# Side-chain substitutions in a minibinder against an HPt domain-containing protein

The target is an HPt (histidine phosphotransfer) domain-containing protein, and the sequence here may be one domain of it.

Target sequence: MSEYDECTDALVDRTVLTGLQAELGGDHVIIATFVRNYVELLPWRVHRLHRALEKLDIEDAMDAVLSLKTSSHMVGAKCMNRLATELEISIRLLPNGDHLHELAAQVQEIDHFMSGTIQELETSVQ

The starting design, a 65-residue helical minibinder: DEKIKKELRILQVKLFARGKELGDDKELDRLLVFIFEAINSEDIKKAKKEAVKAAKEYLERKAQQ

In silico complex, binder last:
Amino acid sequence: MSEYDECTDALVDRTVLTGLQAELGGDHVIIATFVRNYVELLPWRVHRLHRALEKLDIEDAMDAVLSLKTSSHMVGAKCMNRLATELEISIRLLPNGDHLHELAAQVQEIDHFMSGTIQELETSVQ
Amino acid sequence: DEKIKKELRILQVKLFARGKELGDDKELDRLLVFIFEAINSEDIKKAKKEAVKAAKEYLERKAQQ
């Protein structure tokens, strides 16, 4: 039954944002600000991850991927959250950073879904 | 425990919405990760106290800049 793929049906779980809005007393403004900040920072977070991998800096790569994972979870970006979680696991399996270059395909997948994730989030706050 | 998790999620949203230094605030990012870990901790009451303290200290540091 695990045929759910966070990147197949929709890139964003909108129930996350509607739930947060309800918890905040229906405050549309703070939710819109929150979503816009995520959208504006997402390319920067992905770029930081690229740089950490290019430098073979395993500490910075872990810091970057955890930031991506956490922010994506907060906003309901389920595709980006899954991809970041998978990359986090892959980085933890690199005892000395020996295979860090092999993670390029995972980072490319993150790049691939970034614009669609942005579009869905921007639609959700209109 | 669900009440505490809700309070911590609200804290994350408010901190993220107030972020002023786009793309360059690693302290904020680490704080958000720390709060996420608190939400998933086994001793969430203790973790909440530490998360609220960390958030207050972050905001105080930013107010002095």

The site lies on the target's helices. It includes nonpolar surface around Leu20, Leu24, Phe34 and Met74, a patch where Leu41 and Trp44 adjoin the positively charged Arg45 and Arg48, and polar residues such as Glu23, Asn37, Asp63 and Thr70.

All structures and outcomes here are computed rather than measured, with each effect judged by comparing predicted interfaces. Each variant is made from the best design so far, called the template, and compared with it. Substitutions are always in the binder.

## 1. Lys14Val

Lys14, on the binder's first helix, only grazes target Leu24 and Ile30. With valine there, predicted binding is about the same, so the template stays. Val14 still brushes target Ile30, and binder Ala17 gains a contact with that residue. Position 14 probably sits too near the edge to contribute much.

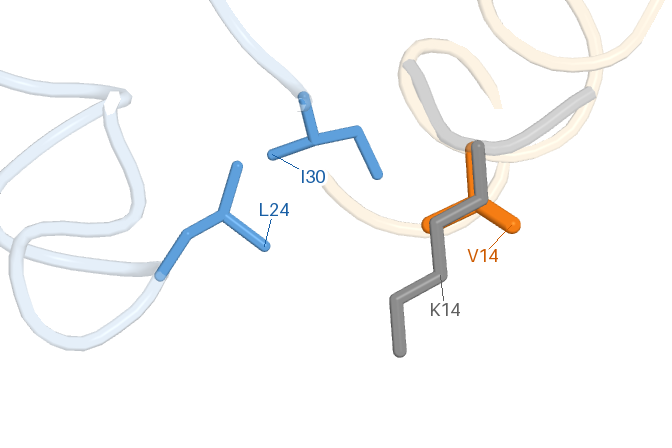
Lys14Val beside target Leu24 and Ile30, with the old side chain gray, the new one orange and target residues blue. Each close-up shows one of several predicted models, with close polar atoms joined by dashes; some don't hold up in repeat predictions, and the text doesn't count them.

## 2. Asp29Asn

Asp29, on the binder's second helix, forms a salt bridge with target Arg45 and rests against target Ser67. Computed binding goes down with asparagine, and Asp29 is retained. The amide keeps the serine contact but loses the salt bridge. Since the two side chains are similar in size, the missing charge is the likely cause, and a new bridge from binder Asp24 to target Arg48 does not make up for it.

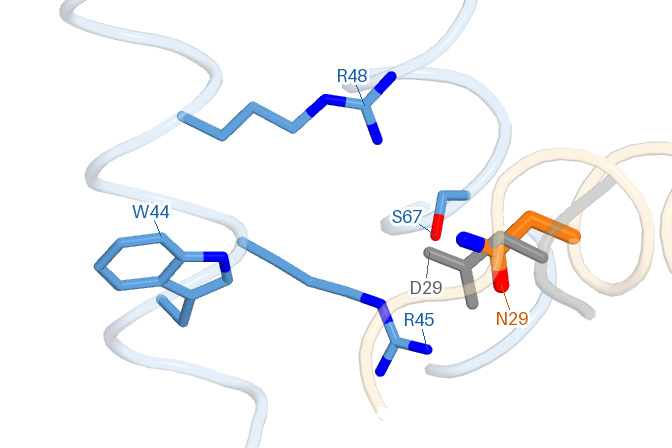
Asp29Asn with target Trp44, Arg45, Arg48 and Ser67.

## 3. Lys26Trp

Lys26, on the second helix, lies against target Arg48, putting two positive charges close together. Predicted binding is much stronger with tryptophan, and this variant becomes the template. Trp26 contacts both target Arg45 and Arg48. It probably helps in two ways, removing the repulsion and offering a broad aromatic face, which generally suits arginine.

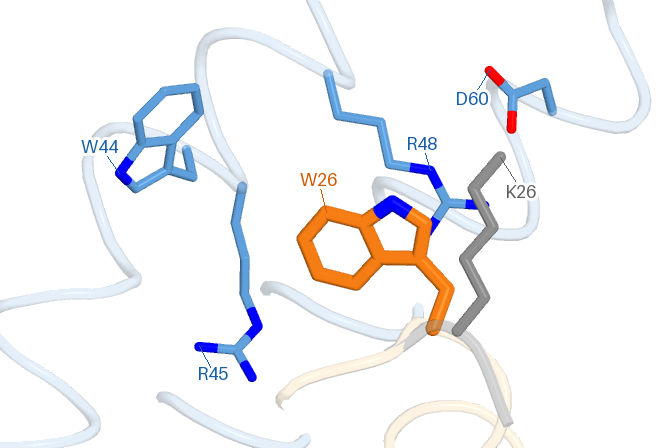
Lys26Trp among target Trp44, Arg45, Arg48 and Asp60.

## 4. Phe16Trp and Ala17Gln

On the first helix, Phe16 nestles among target Phe34, Tyr38, Leu41, Arg45 and Met74, while Ala17 meets target Thr33 and Phe34. Both make backbone hydrogen bonds to target Asn37. Predicted affinity is far lower, and the pair is dropped. The binder can no longer be placed reliably on the target. Crowding is plausible, as both side chains grow, but neither can be blamed individually.

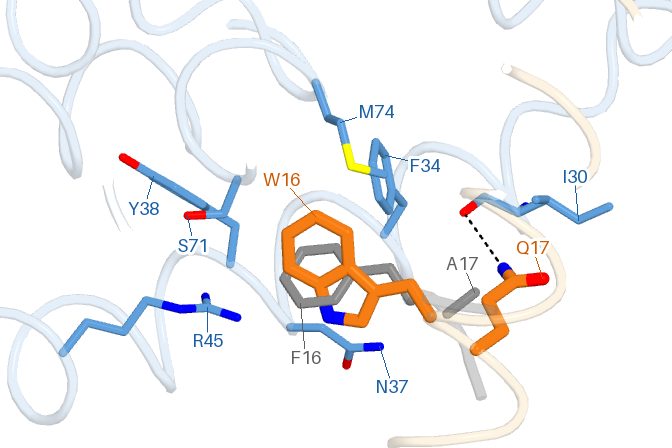
Phe16Trp and Ala17Gln near target Phe34, Asn37, Tyr38 and Met74.

## 5. Phe36Ser

Phe36, on the second helix, lies across target Lys69, Thr70 and His73. Serine leaves computed binding essentially unchanged, and the template stands. Ser36 makes only a glancing contact with target Thr70, which suggests that the ring adds little overall despite the surface it covers.

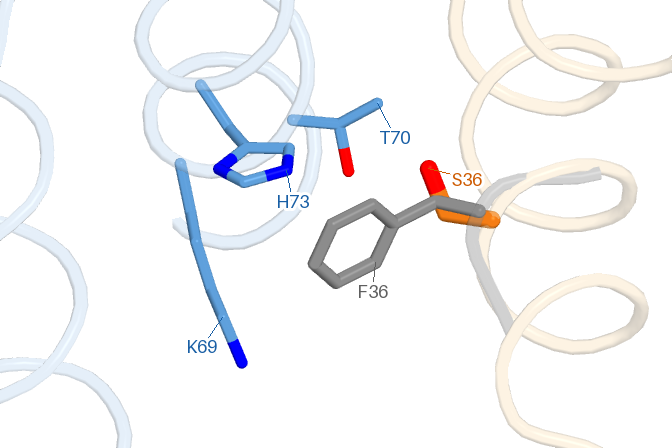
Phe36Ser with target Lys69, Thr70 and His73.

## 6. Ile10Tyr and Gln12Met

In the first helix, Ile10 touches target Glu23 and Leu24, and Gln12 touches target Met74. Together these substitutions make predicted binding much weaker, so neither is kept. Tyr10 retains only the leucine contact, while Met12 still meets the methionine. Binder Val13 gains contacts, but binder Phe16 loses target Met74 and binder Ala17 loses target Phe34. The helix may be sitting differently, through either substitution or both.

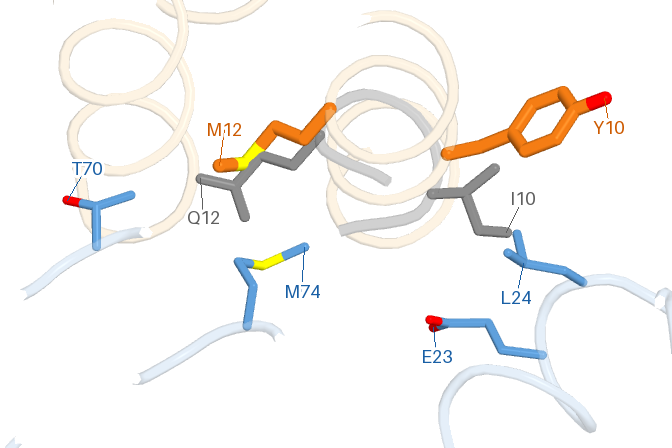
Ile10Tyr and Gln12Met with target Glu23, Leu24, Thr70 and Met74.

## 7. Phe36Gln

The template still has Phe36 against target Lys69, Thr70 and His73. With glutamine, predicted affinity is higher, and the substitution is carried forward. Gln36 rests on target Thr70 alone. A polar side chain with more reach than serine may suit this polar patch, though the contacts do not fully explain the gain.

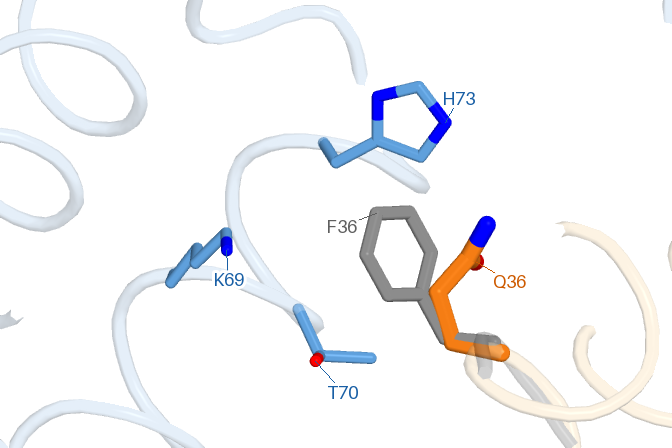
Phe36Gln beside target Lys69, Thr70 and His73.

## 8. Trp26Lys

Trp26 now contacts target Trp44, Arg45 and Arg48. When lysine is restored, computed binding goes down, so the template keeps tryptophan. Lys26 touches only the like-charged target Arg48, and binder Asp29 loses a hydrogen bond to target Ser67. Renewed repulsion and a smaller contact surface are the likely costs.

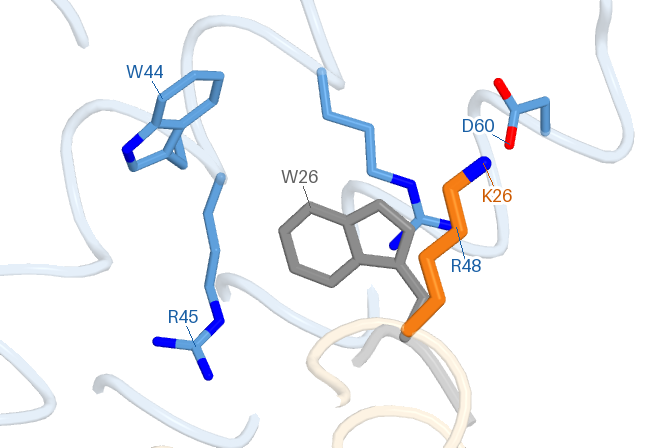
Trp26Lys among target Trp44, Arg45, Arg48 and Asp60.

## 9. Trp26Leu

Leucine takes the place of the same ring against target Trp44, Arg45 and Arg48. Predicted binding is weaker, and the template is unchanged. Leu26 reaches target Trp44 and Arg48 but misses Arg45. Leucine is also uncharged, so tryptophan's advantage here appears to involve its size or aromatic character.

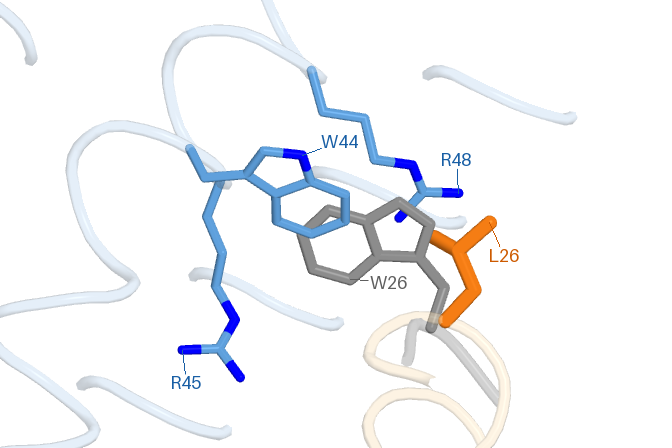
Trp26Leu with target Trp44, Arg45 and Arg48.

## 10. Lys14Asp and Leu32Gln

In this template Lys14 leans on target Ile30, and Leu32, on the second helix, sits against target Met74. The pair gives lower predicted affinity and is set aside. Both new residues merely skim the target. Binder Phe16 also loses target Tyr38 and Arg45, and binder Asp29 loses its hydrogen bond to target Ser67. Poorer nonpolar packing on the methionine could be responsible, but an effect of Asp14 cannot be excluded.

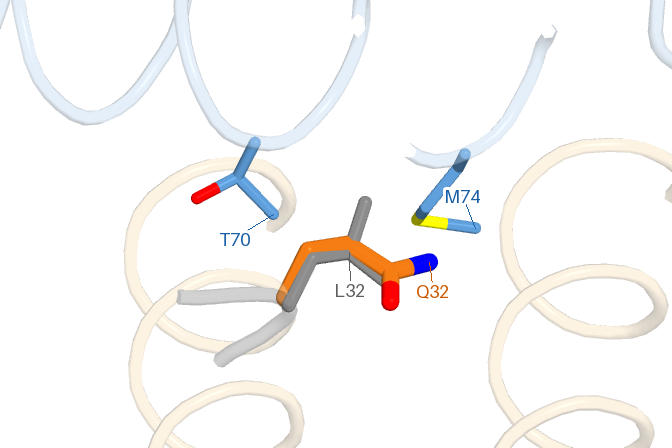
Leu32Gln beside target Thr70 and Met74.

## 11. Asp25Pro and Trp26Lys

Asp25, near the start of the second helix, has no consistent target contact, while Trp26 covers target Trp44, Arg45 and Arg48. Computed binding goes up, and both substitutions enter the template. Pro25 and Lys26 each contact target Trp44, although the lysine again lies against target Arg48.

Trp26Lys alone is unfavorable in variant 8, so the gain can be assigned to Asp25Pro. Proline probably supplies nonpolar surface for the target's tryptophan, and it is generally well tolerated in a helix's first turn.

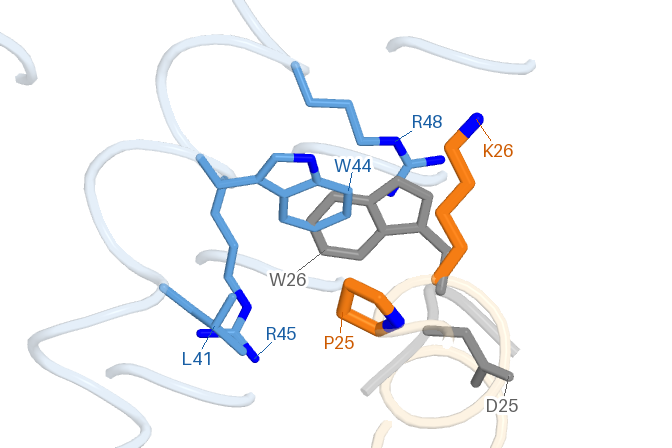
Asp25Pro and Trp26Lys with target Leu41, Trp44, Arg45 and Arg48.

## 12. Phe16Ala and Gly19Ala

Phe16 here contacts target Phe34, Asn37, Tyr38, Arg45, Ser71 and Met74, while Gly19, a turn along the helix, hardly reaches target Asn37. Predicted binding is stronger with the two alanines, making this the new template.

Ala16 keeps the contact with target Phe34 and the backbone hydrogen bond to target Asn37. Ala19 settles against that asparagine, and binder Pro25 gains target Leu41, though the first helix loses some contacts with target Leu24 and Ile30. Less bulk may let the binder seat differently, and alanine favors a helix more than glycine does, but the two effects are not separated.

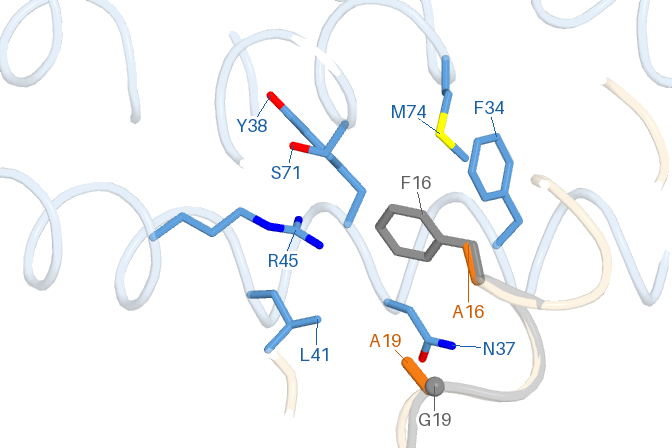
Phe16Ala and Gly19Ala near target Phe34, Asn37, Tyr38 and Leu41.

## 13. Asp29Asn and Leu32Lys

Asp29 still pairs with target Arg45 and touches target Ser67, and Leu32 meets target Met74. Predicted affinity is lower for this combination, which is not kept. Asn29 hydrogen bonds to both the arginine and the serine, but the salt bridge is gone. Lys32 keeps the methionine contact while bringing positive charge near the same arginine. Both changes plausibly worsen the charge match, although only Asp29Asn has been tested alone.

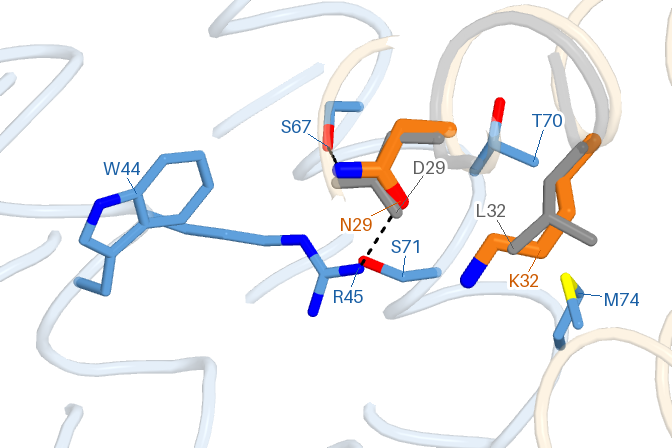
Asp29Asn and Leu32Lys near target Arg45, Ser67 and Met74.

## 14. Lys45Glu

Binder Lys45, on the third helix, makes no lasting contact with the target. Reversing its charge leaves computed binding about level, and the template stays. Glu45 finds no partner either, so distance from the interface probably explains the result.

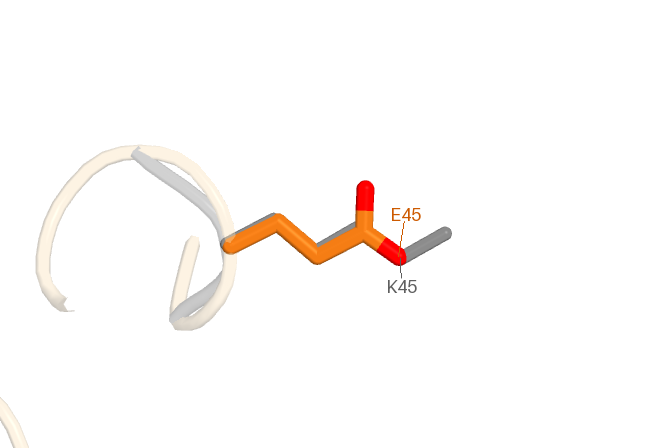
Lys45Glu, with no target residue close enough to draw.

## 15. Ile10Leu

Ile10 rests against target Glu23 and Leu24. Predicted affinity hardly moves with leucine, and isoleucine is retained. Leu10 touches the same two residues, suggesting that either branching pattern fits at this size.

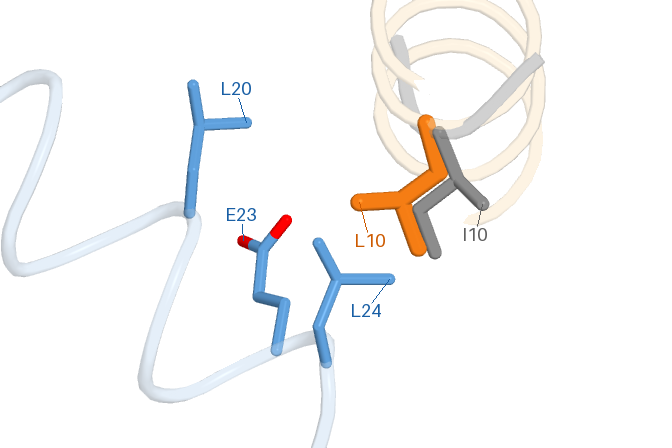
Ile10Leu with target Leu20, Glu23 and Leu24.

## 16. Lys48Tyr and Tyr58Phe

Binder Lys48 and Tyr58 belong to the third helix, and neither engages the target consistently. Predicted binding is comparable to the template's, so the pair is not adopted. The new rings also stay off the interface, which likely accounts for this. Binder Pro25 loses target Leu41 and binder Lys26 loses target Trp44, without evident cost.

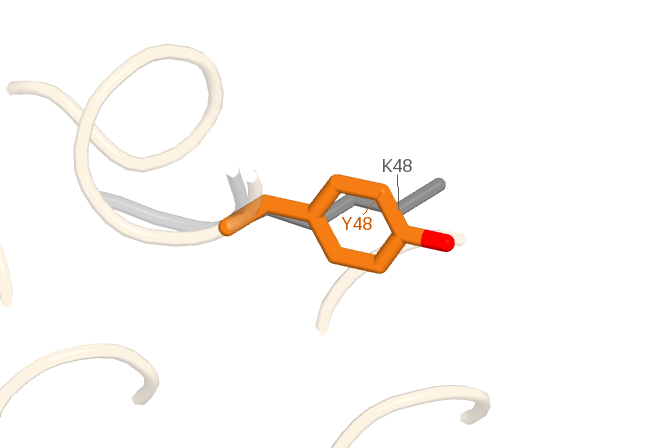
Lys48Tyr, with no target residue near enough to show.

## 17. Phe34Lys and Glu42Pro

Binder Phe34, on the second helix, and Glu42, in the following loop, have no regular target partners. Computed binding holds steady, as does the template. Neither replacement picks up a contact. The interface seems indifferent to this pair, though that says little about the binder's own stability.

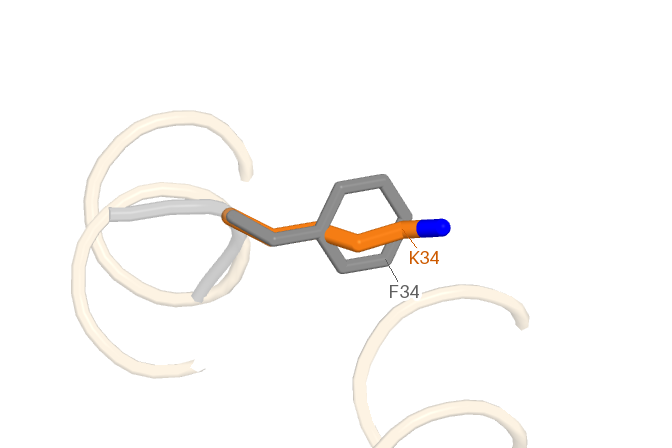
Phe34Lys in the binder, with no target residue within drawing range.

## 18. Pro25Trp

Pro25 sits against target Leu41 and Trp44. Tryptophan gives similar predicted affinity, and proline remains. Trp25 contacts the same pair, so nonpolar contact at this spot probably matters more than proline's particular shape.

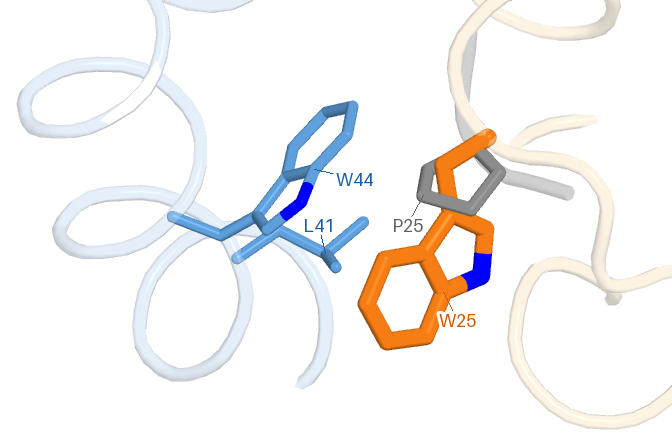
Pro25Trp beside target Leu41 and Trp44.

## 19. Leu32Val

Leu32 lies against target Met74. Shortening it to valine makes no clear difference to predicted binding, and leucine stays. Val32 keeps that contact, while binder Ala19 loses its contact with target Asn37. A smaller nonpolar side chain appears sufficient here.

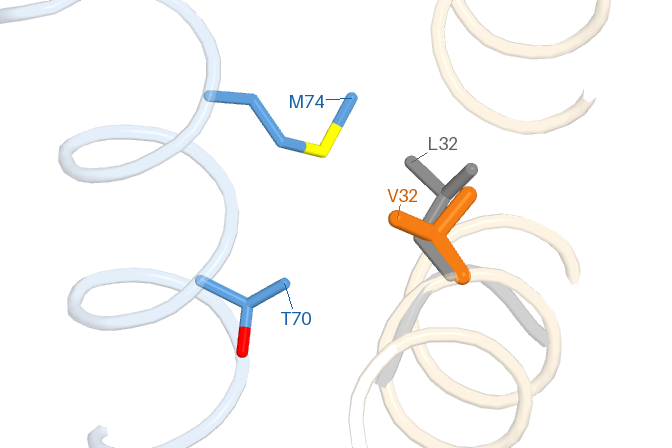
Leu32Val with target Thr70 and Met74.

## The best design and what the target wants

Variant 12 is the best overall, with much stronger predicted binding than the start. It carries Phe16Ala, Gly19Ala, Asp25Pro and Phe36Gln, with position 26 back at lysine.

Final sequence: DEKIKKELRILQVKLAARAKELGDPKELDRLLVFIQEAINSEDIKKAKKEAVKAAKEYLERKAQQ

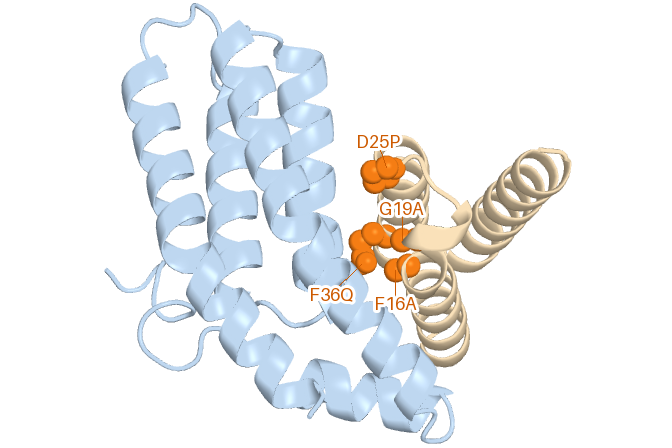
The final complex, with the target pale blue, the binder pale orange and side chains that differ from the start as orange spheres.

The binder's first two helices carry the modelled interface. On the first, the predictions favor isoleucine or leucine at 10 and alanines at 16, 17 and 19, around target Phe34 and Asn37. Binder Val13 adds nonpolar packing, and binder Arg9 and Lys20 pair with target Glu23 and Glu40, though these three binder positions are never varied.

On the second helix, the predictions favor a nonpolar residue at 25 against target Leu41 and Trp44, aspartate at 29 facing target Arg45, leucine or valine at 32 against target Met74, and glutamine at 36. Tryptophan is preferred at 26 alongside Asp25, but is untested with Pro25.

The predictions argue against neutralizing Asp29. On the evidence of paired substitutions only, they also disfavor enlarging 16 and 17, combining Tyr10 with Met12, and putting a polar or positive side chain at 32.